Side-chain swaps in a nanobody against a single-stranded DNA-binding protein

The target is the single-stranded DNA-binding protein of Photobacterium.

Target sequence: MIVLARINDKDDIEKKTNTNTNTGESRDSGIVKLQLFNPSEVVEARISPELWDAFGGGSDLVKLIDKKVEFKIQHVERSFAGDGGKHVSFSGYHLLGIPTLEAKA

Starting nanobody, numbered sequentially along its chain: EVQLLESGGGEVQPGGSLRLSCAASGSTYDEYFDSWYRQAPGKQREWVSTIPDGGITYYAESVKGRFTISRDNAKNTLYLQMSSLRAEDTAVYYCARIEFTGLEESDKKTYWGQGTLVTVKP

The two are predicted to dock like this:
Amino acid sequence: MIVLARINDKDDIEKKTNTNTNTGESRDSGIVKLQLFNPSEVVEARISPELWDAFGGGSDLVKLIDKKVEFKIQHVERSFAGDGGKHVSFSGYHLLGIPTLEAKA
Amino acid sequence: EVQLLESGGGEVQPGGSLRLSCAASGSTYDEYFDSWYRQAPGKQREWVSTIPDGGITYYAESVKGRFTISRDNAKNTLYLQMSSLRAEDTAVYYCARIEFTGLEESDKKTYWGQGTLVTVKP
Repeated sequence: MIVLARINDKDDIEKKTNTNTNTGESRDSGIVKLQLFNPSEVVEARISPELWDAFGGGSDLVKLIDKKVEFKIQHVERSFAGDGGKHVSFSGYHLLGIPTLEAKA
Repeated sequence: EVQLLESGGGEVQPGGSLRLSCAASGSTYDEYFDSWYRQAPGKQREWVSTIPDGGITYYAESVKGRFTISRDNAKNTLYLQMSSLRAEDTAVYYCARIEFTGLEESDKKTYWGQGTLVTVKP
């Protein structure tokens, strides 16, 4: 879905680093807090390692601070089979792409 | 390639306590579920507990109130604190990790440890 949102501060952009302790290789991902409107609320969206790299390691998100832009996000549901095979579900938001600031022609 | 290594198993009297550990290495993904399973001799493997990313924990009814799952993200280590142990808890305990590599249902890979034995003496 597409939401109109604002990143309020650089502290709303969090880098997560995961290191392969066998090889020393690291891979970065992120979480961004998005201020929504109508109604006003803050949601967290997970940023995949591939997308985080496409944001220049988060630098392109910093450029969006204080700007109302359209973010493409997805509500993702994950589940596992618990007692007696009964499914337990939980969900979160994922960022799907780099927002564009282009005005409509 | 994720590697999972369980430790902390052993022999204990009924009513006793043990803490199992599962050290994860080789992972660079940031979204995953960690779980404990157990298998008693001659029985099917059963789910014990799951900790998804986000901190909400889930337990099988048979262990609820006696077992606590936790994770230390800085050490990439999963724990199972077991208390009030009973003979029926005797099993090989396995940790498992499901890594999510994308947004689609098929974008996941499951890894298993080799197990650690817990024996509760009658």

Nothing here is measured: all structures and effects on binding are a model's predictions.

1. The first swap is phenylalanine 33 to tryptophan, in the binder's CDR1, where the phenyl ring lies against the target's Arg78, Ser79, Phe80 and Phe90. Predicted binding is weaker, and the starting design remains the baseline. Trp33 meets the same residues, but binder Tyr58 loses contact with target Phe80, suggesting that the larger ring crowds its neighbours.

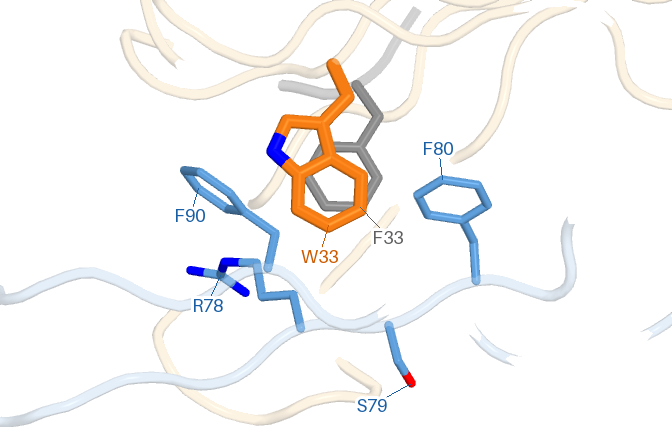
Phenylalanine 33 to tryptophan, with the old side chain gray, the new one orange, and target Arg78, Ser79, Phe80 and Phe90 blue. These views use one predicted model apiece and draw its polar contacts as dashes; the discussion ignores those that don't recur across predictions.

2. Serine 27 to tyrosine changes a CDR1 residue that only grazes target Thr19 and Asn20. The modelled interface deteriorates, so serine stays. Tyr27 rests on target Asn20, but binder Gly26 loses its backbone hydrogen bond to that residue, and binder Thr28 parts from target Asn20 and Arg27. Accommodating the ring probably displaces the loop.

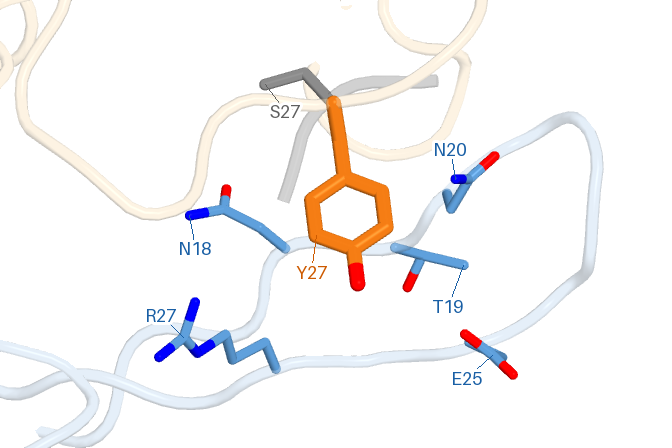
Serine 27 to tyrosine, near target Thr19, Asn20 and Arg27.

3. In CDR2, tyrosine 59 to threonine replaces a residue with only marginal contact to target Asp83. Predicted binding is essentially unchanged, and the swap is not kept. Thr59 is equally peripheral, so the ring seems to contribute little.

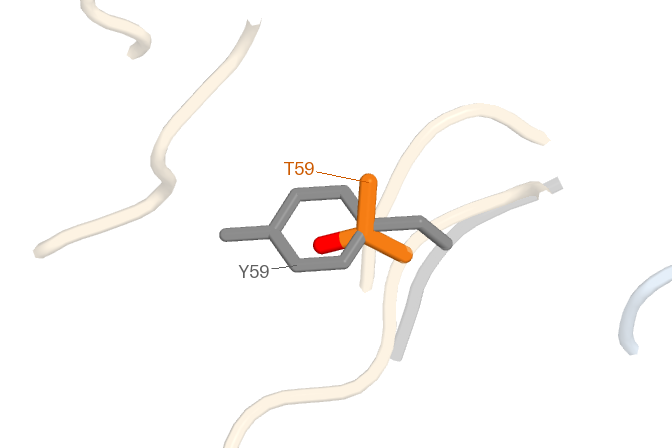
Tyrosine 59 to threonine, with no target residue close enough to draw.

4. Phenylalanine 100 to leucine removes a CDR3 ring that rests on target Arg78. Predicted binding is far weaker, and the baseline stands. The model cannot place this variant reliably, so its contacts are unknown. An aromatic face can attract arginine's positive charge, an interaction that leucine cannot offer and that may matter here.

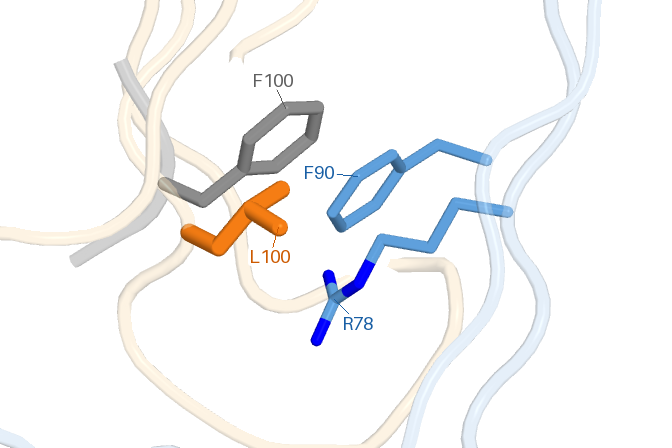
Phenylalanine 100 to leucine, with target Arg78 and Phe90.

5. Tyrosine 58 to phenylalanine takes the hydroxyl off a CDR2 ring touching target Phe80 and Val88. The swap is predicted to be harmless, though it is not carried forward. Phe58 keeps both contacts and also reaches target Phe90. On this hydrophobic patch, the ring apparently matters more than its hydroxyl.

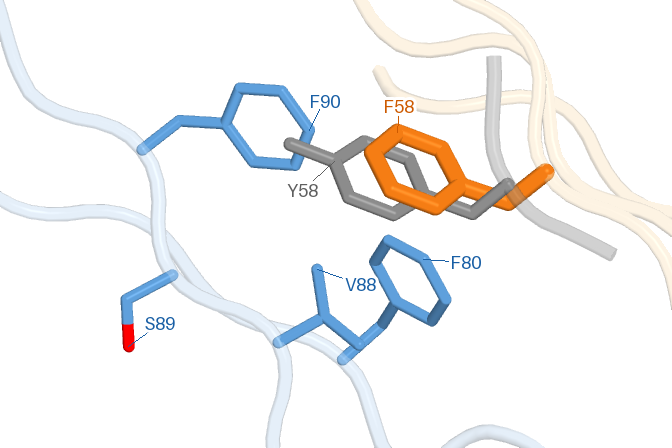
Tyrosine 58 to phenylalanine, beside target Phe80, Val88 and Phe90.

6. Proline 52 to leucine alters a CDR2 residue that sits against target Phe90. The modelled interface improves, and Leu52 enters the baseline. Leucine has the same partner, and its longer, flexible side chain may fit that ring better. The gain comes even though binder Thr28 leaves target Asn20 and Arg27, and binder Asp30 loses a hydrogen bond to target Ser29.

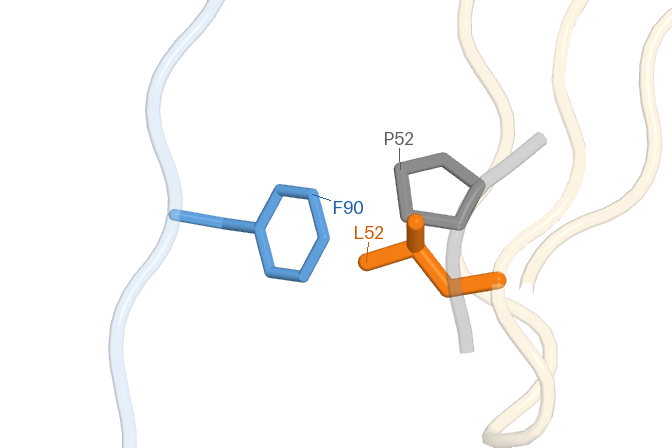
Proline 52 to leucine, next to target Phe90.

7. Tyrosine 29 to glutamine changes a CDR1 residue that brushes target Asn18 and Arg27. Predicted binding is about the same, so tyrosine stays. Gln29 is just as loosely engaged, and binder Thr28 regains target Asn20 and Arg27 without evident benefit.

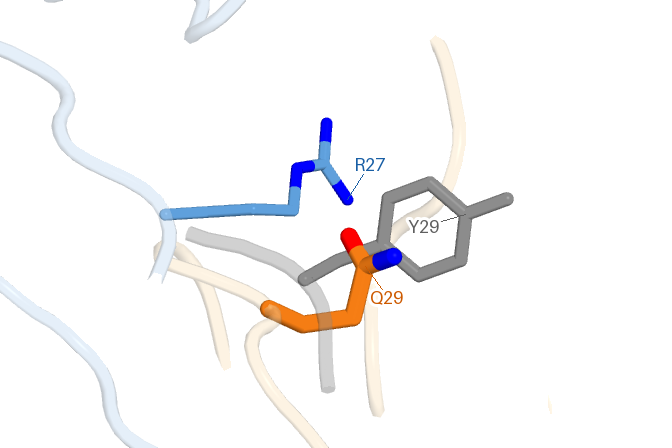
Tyrosine 29 to glutamine, with target Arg27.

8. Serine 106 to aspartate adds a charge at a CDR3 position with no lasting target contact. The modelled interaction holds roughly level, and the swap is set aside. Asp106 finds no steady partner either, which probably explains the indifference, although binder Thr28 again picks up target Asn20 and Arg27.

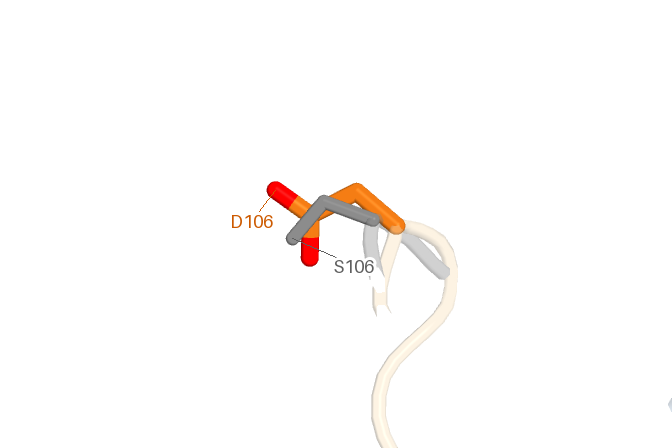
Serine 106 to aspartate, with no target residue near enough to show.

9. Leucine 52 to tryptophan enlarges the CDR2 side chain lying on target Phe90. Predicted binding is reduced, and leucine is retained. Trp52 touches target Arg78 as well as Phe90, while binder Phe33 gains target Ser79 and binder Tyr58 gains target Phe90. These added contacts do not explain the loss; perhaps the rigid indole fits less comfortably than a medium aliphatic chain.

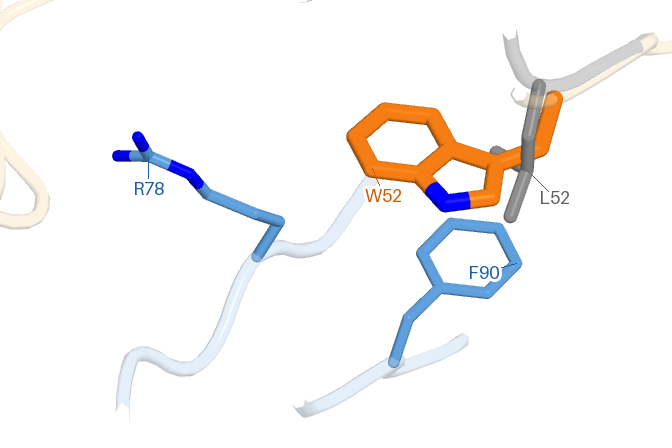
Leucine 52 to tryptophan, beside target Arg78 and Phe90.

10. Threonine 50 to serine removes a methyl group from a CDR2 residue in contact with target Phe80. The modelled interaction gets much weaker, so threonine stays. Ser50 still touches that ring, but presumably covers it less snugly. Elsewhere, binder Leu103 loses target Val76, while binder Tyr29 gains target Arg27 and binder Asp30 recovers its hydrogen bond to target Ser29.

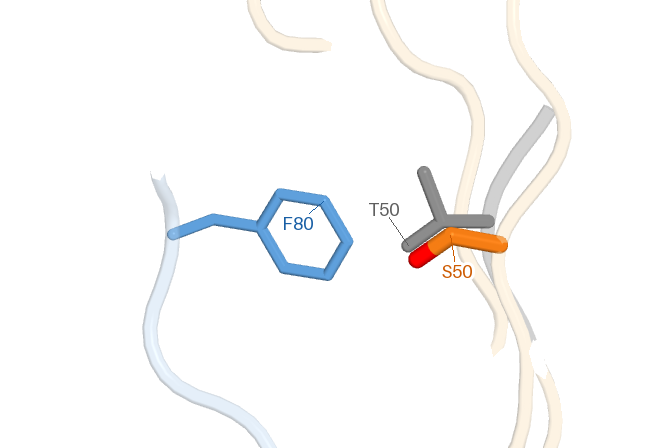
Threonine 50 to serine, next to target Phe80.

11. Glycine 26 to histidine adds a side chain where CDR1 skims target Asn20, Thr21 and Asn22. Predicted binding is effectively unchanged, and glycine remains. His26 lies against target Asn20 and hydrogen-bonds to it, binder Ser25 gains a backbone hydrogen bond with target Thr21, and binder Phe100 reaches target Phe90. The new polar bonds may only repay the cost of displacing water.

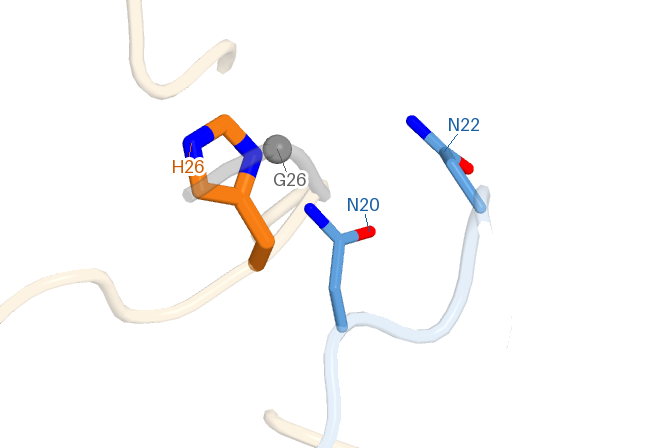
Glycine 26 to histidine, with target Asn20 and Asn22.

12. Phenylalanine 33 to isoleucine replaces the CDR1 ring that now touches target Phe80 and Phe90. Predicted binding is stronger, and Ile33 joins Leu52 in the baseline. Isoleucine keeps both partners, while binder Phe100 gains target Phe90 and binder Thr28 regains target Asn20 and Arg27. Taken with step 1, this suggests that a compact hydrophobic residue leaves its neighbours room to settle.

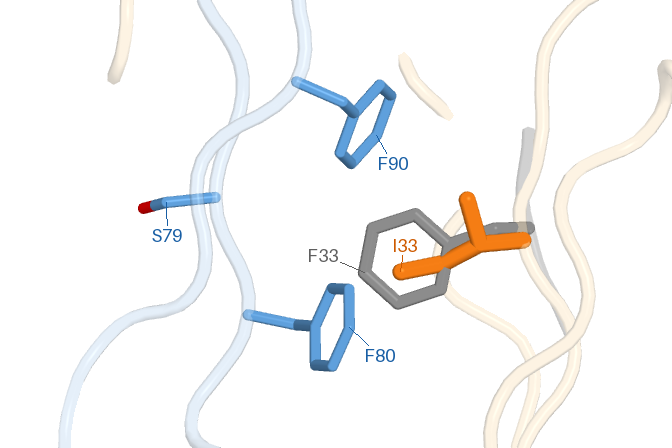
Phenylalanine 33 to isoleucine, near target Ser79, Phe80 and Phe90.

13. Aspartate 30 to glycine changes a CDR1 residue that contacts target Ser29 and Pro49 and has a backbone hydrogen bond with target Lys16. The swap is predicted to be harmful and is dropped. Gly30 holds no stable contact, and binder Thr28 loses target Asn18, Thr19 and Asn20. New packing of binder Tyr29 and Glu31 against target Arg27 and Arg78, respectively, does not compensate. Glycine probably both removes an anchor and loosens the loop.

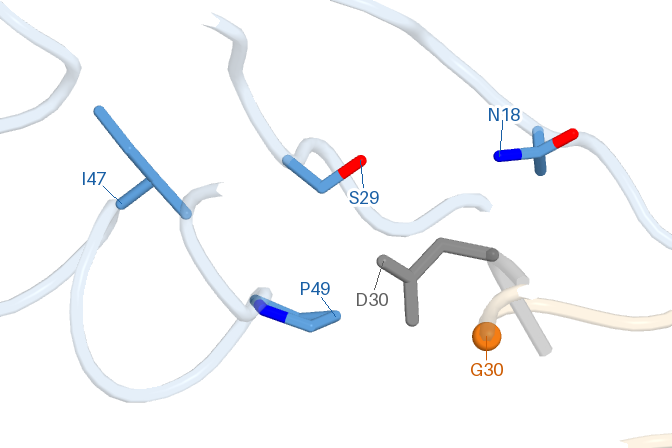
Aspartate 30 to glycine, with target Asn18, Ser29 and Pro49.

14. Glutamate 31 to histidine replaces a CDR1 residue that forms salt bridges with target Arg46 and Arg78 and a hydrogen bond with target His94. The modelled interface deteriorates, and glutamate stays. His31 touches target Arg46 and hydrogen-bonds to Arg78, and binder Asp30 regains its bond to target Ser29, but the salt bridges are gone. A mostly neutral histidine is likely a poorer match for these arginines.

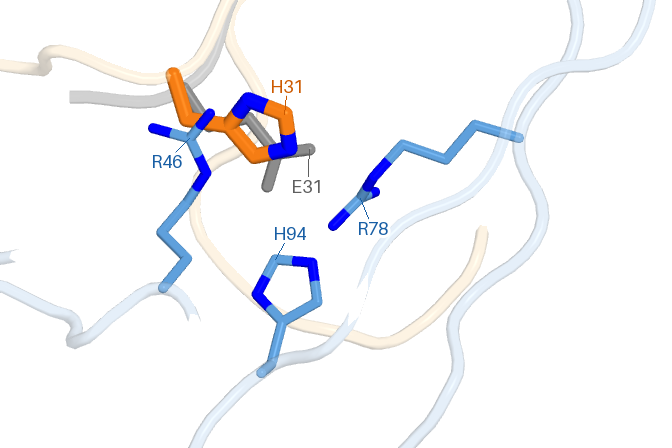
Glutamate 31 to histidine, among target Arg46, Arg78 and His94.

15. Leucine 103 to tyrosine changes the CDR3 residue resting on target Val76 and His94. Predicted binding is sharply reduced, so leucine is kept. Tyr103 holds those contacts and extends to target Gln74 and Leu96. In CDR1, binder Ser27 and Tyr29 gain contacts, but Gly26 loses its backbone bond to target Asn20, and binder Thr28 leaves target Thr19 and Asn20. The longer, polar-tipped ring may fit this patch poorly.

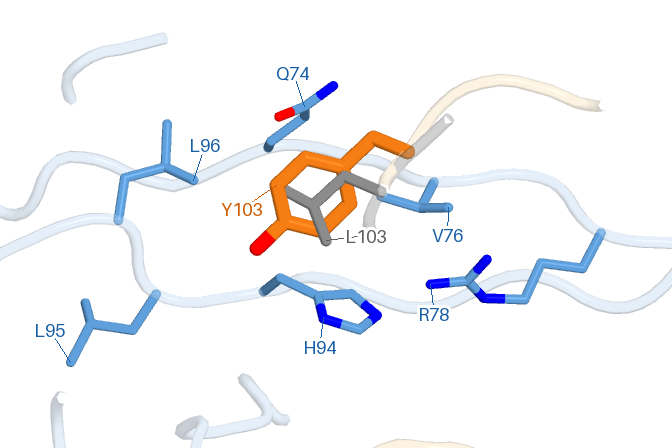
Leucine 103 to tyrosine, with target Gln74, Val76, His94 and Leu96.

16. Tyrosine 29 to glutamine returns, now on the baseline containing Ile33, where the tyrosine still only brushes target Asn18 and Arg27. The swap is predicted to be helpful and is adopted. Gln29 merely grazes target Asn18, but binder Thr28 gains target Glu25, so the benefit may come indirectly from how CDR1 sits. Only position 33 differs from step 7, suggesting that the effect depends on the surrounding sequence.

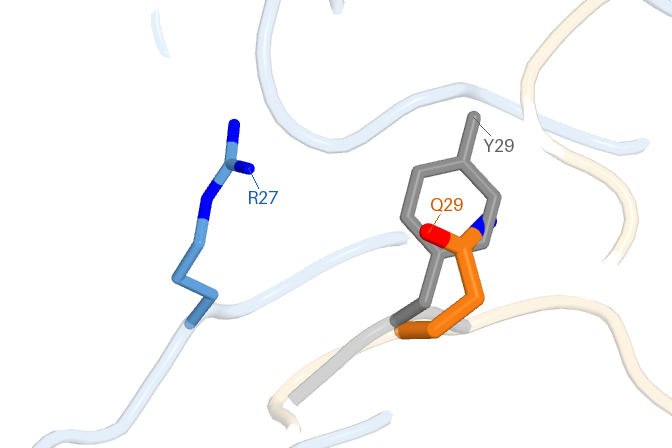
Tyrosine 29 to glutamine, near target Arg27.

17. Leucine 103 to tyrosine is tried with Gln29 in place, the leucine still lying against target Val76 and His94. The modelled interaction gets far weaker, and the baseline stands. Tyr103 again adds target Gln74 and Leu96, this time with no losses elsewhere. The contacts alone do not explain the penalty, but its recurrence points to the tyrosine itself more than to the CDR1 shifts of step 15.

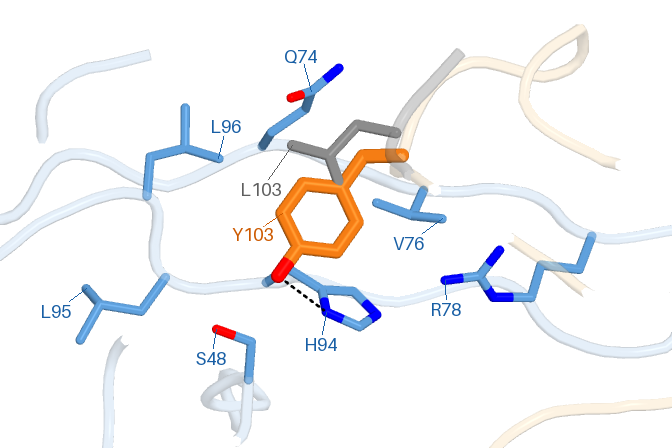
Leucine 103 to tyrosine, beside target Gln74, Val76, His94 and Leu96.

The best design combines proline 52 to leucine, phenylalanine 33 to isoleucine and tyrosine 29 to glutamine. Its predicted binding is far stronger than that of the starting nanobody, and its interface is modelled with confidence.

Final sequence: EVQLLESGGGEVQPGGSLRLSCAASGSTQDEYIDSWYRQAPGKQREWVSTILDGGITYYAESVKGRFTISRDNAKNTLYLQMSSLRAEDTAVYYCARIEFTGLEESDKKTYWGQGTLVTVKP

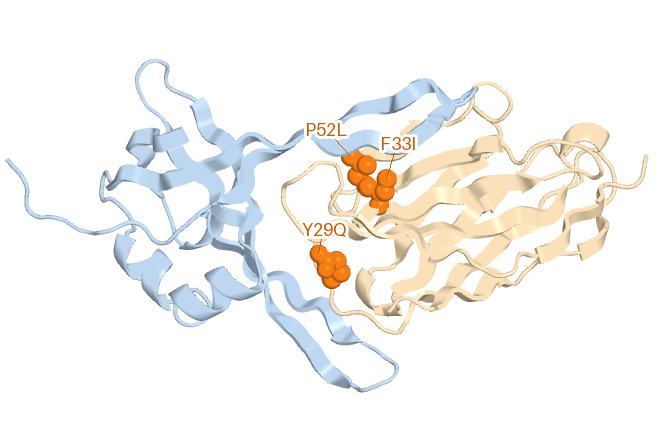
The final complex, with the target pale blue, the binder pale orange, and side chains that differ from the start as orange spheres.

The predictions favor a closely fitted hydrophobic surface over the target's strand residues Phe80, Val88 and Phe90. On the binder, that means isoleucine at 33, leucine at 52, threonine with its methyl group at 50, and either tyrosine or phenylalanine at 58. Framework Trp47 also covers target Phe80, though no swap tests it.

Around target Arg46 and Arg78, the predictions favor negative charge at binder position 31 and an aromatic ring at 100, with the untested binder Asp53 adding a salt bridge. Binder Leu103 suits target Val76 and His94. In CDR1, the favored combination is Ser27, Gln29 and Asp30, which appears to keep binder Thr28 seated by target Asn20 and Arg27. Binder positions 26, 59 and 106 tolerate the swaps tried without gaining from them.

In the model, the binder swaps most worth avoiding are serine at 50, leucine at 100 and tyrosine at 103, followed by tryptophan at 33 or 52, tyrosine at 27, glycine at 30 and histidine at 31. Where a bulky ring reaches more of this target than leucine does, the predictions still favor the leucine.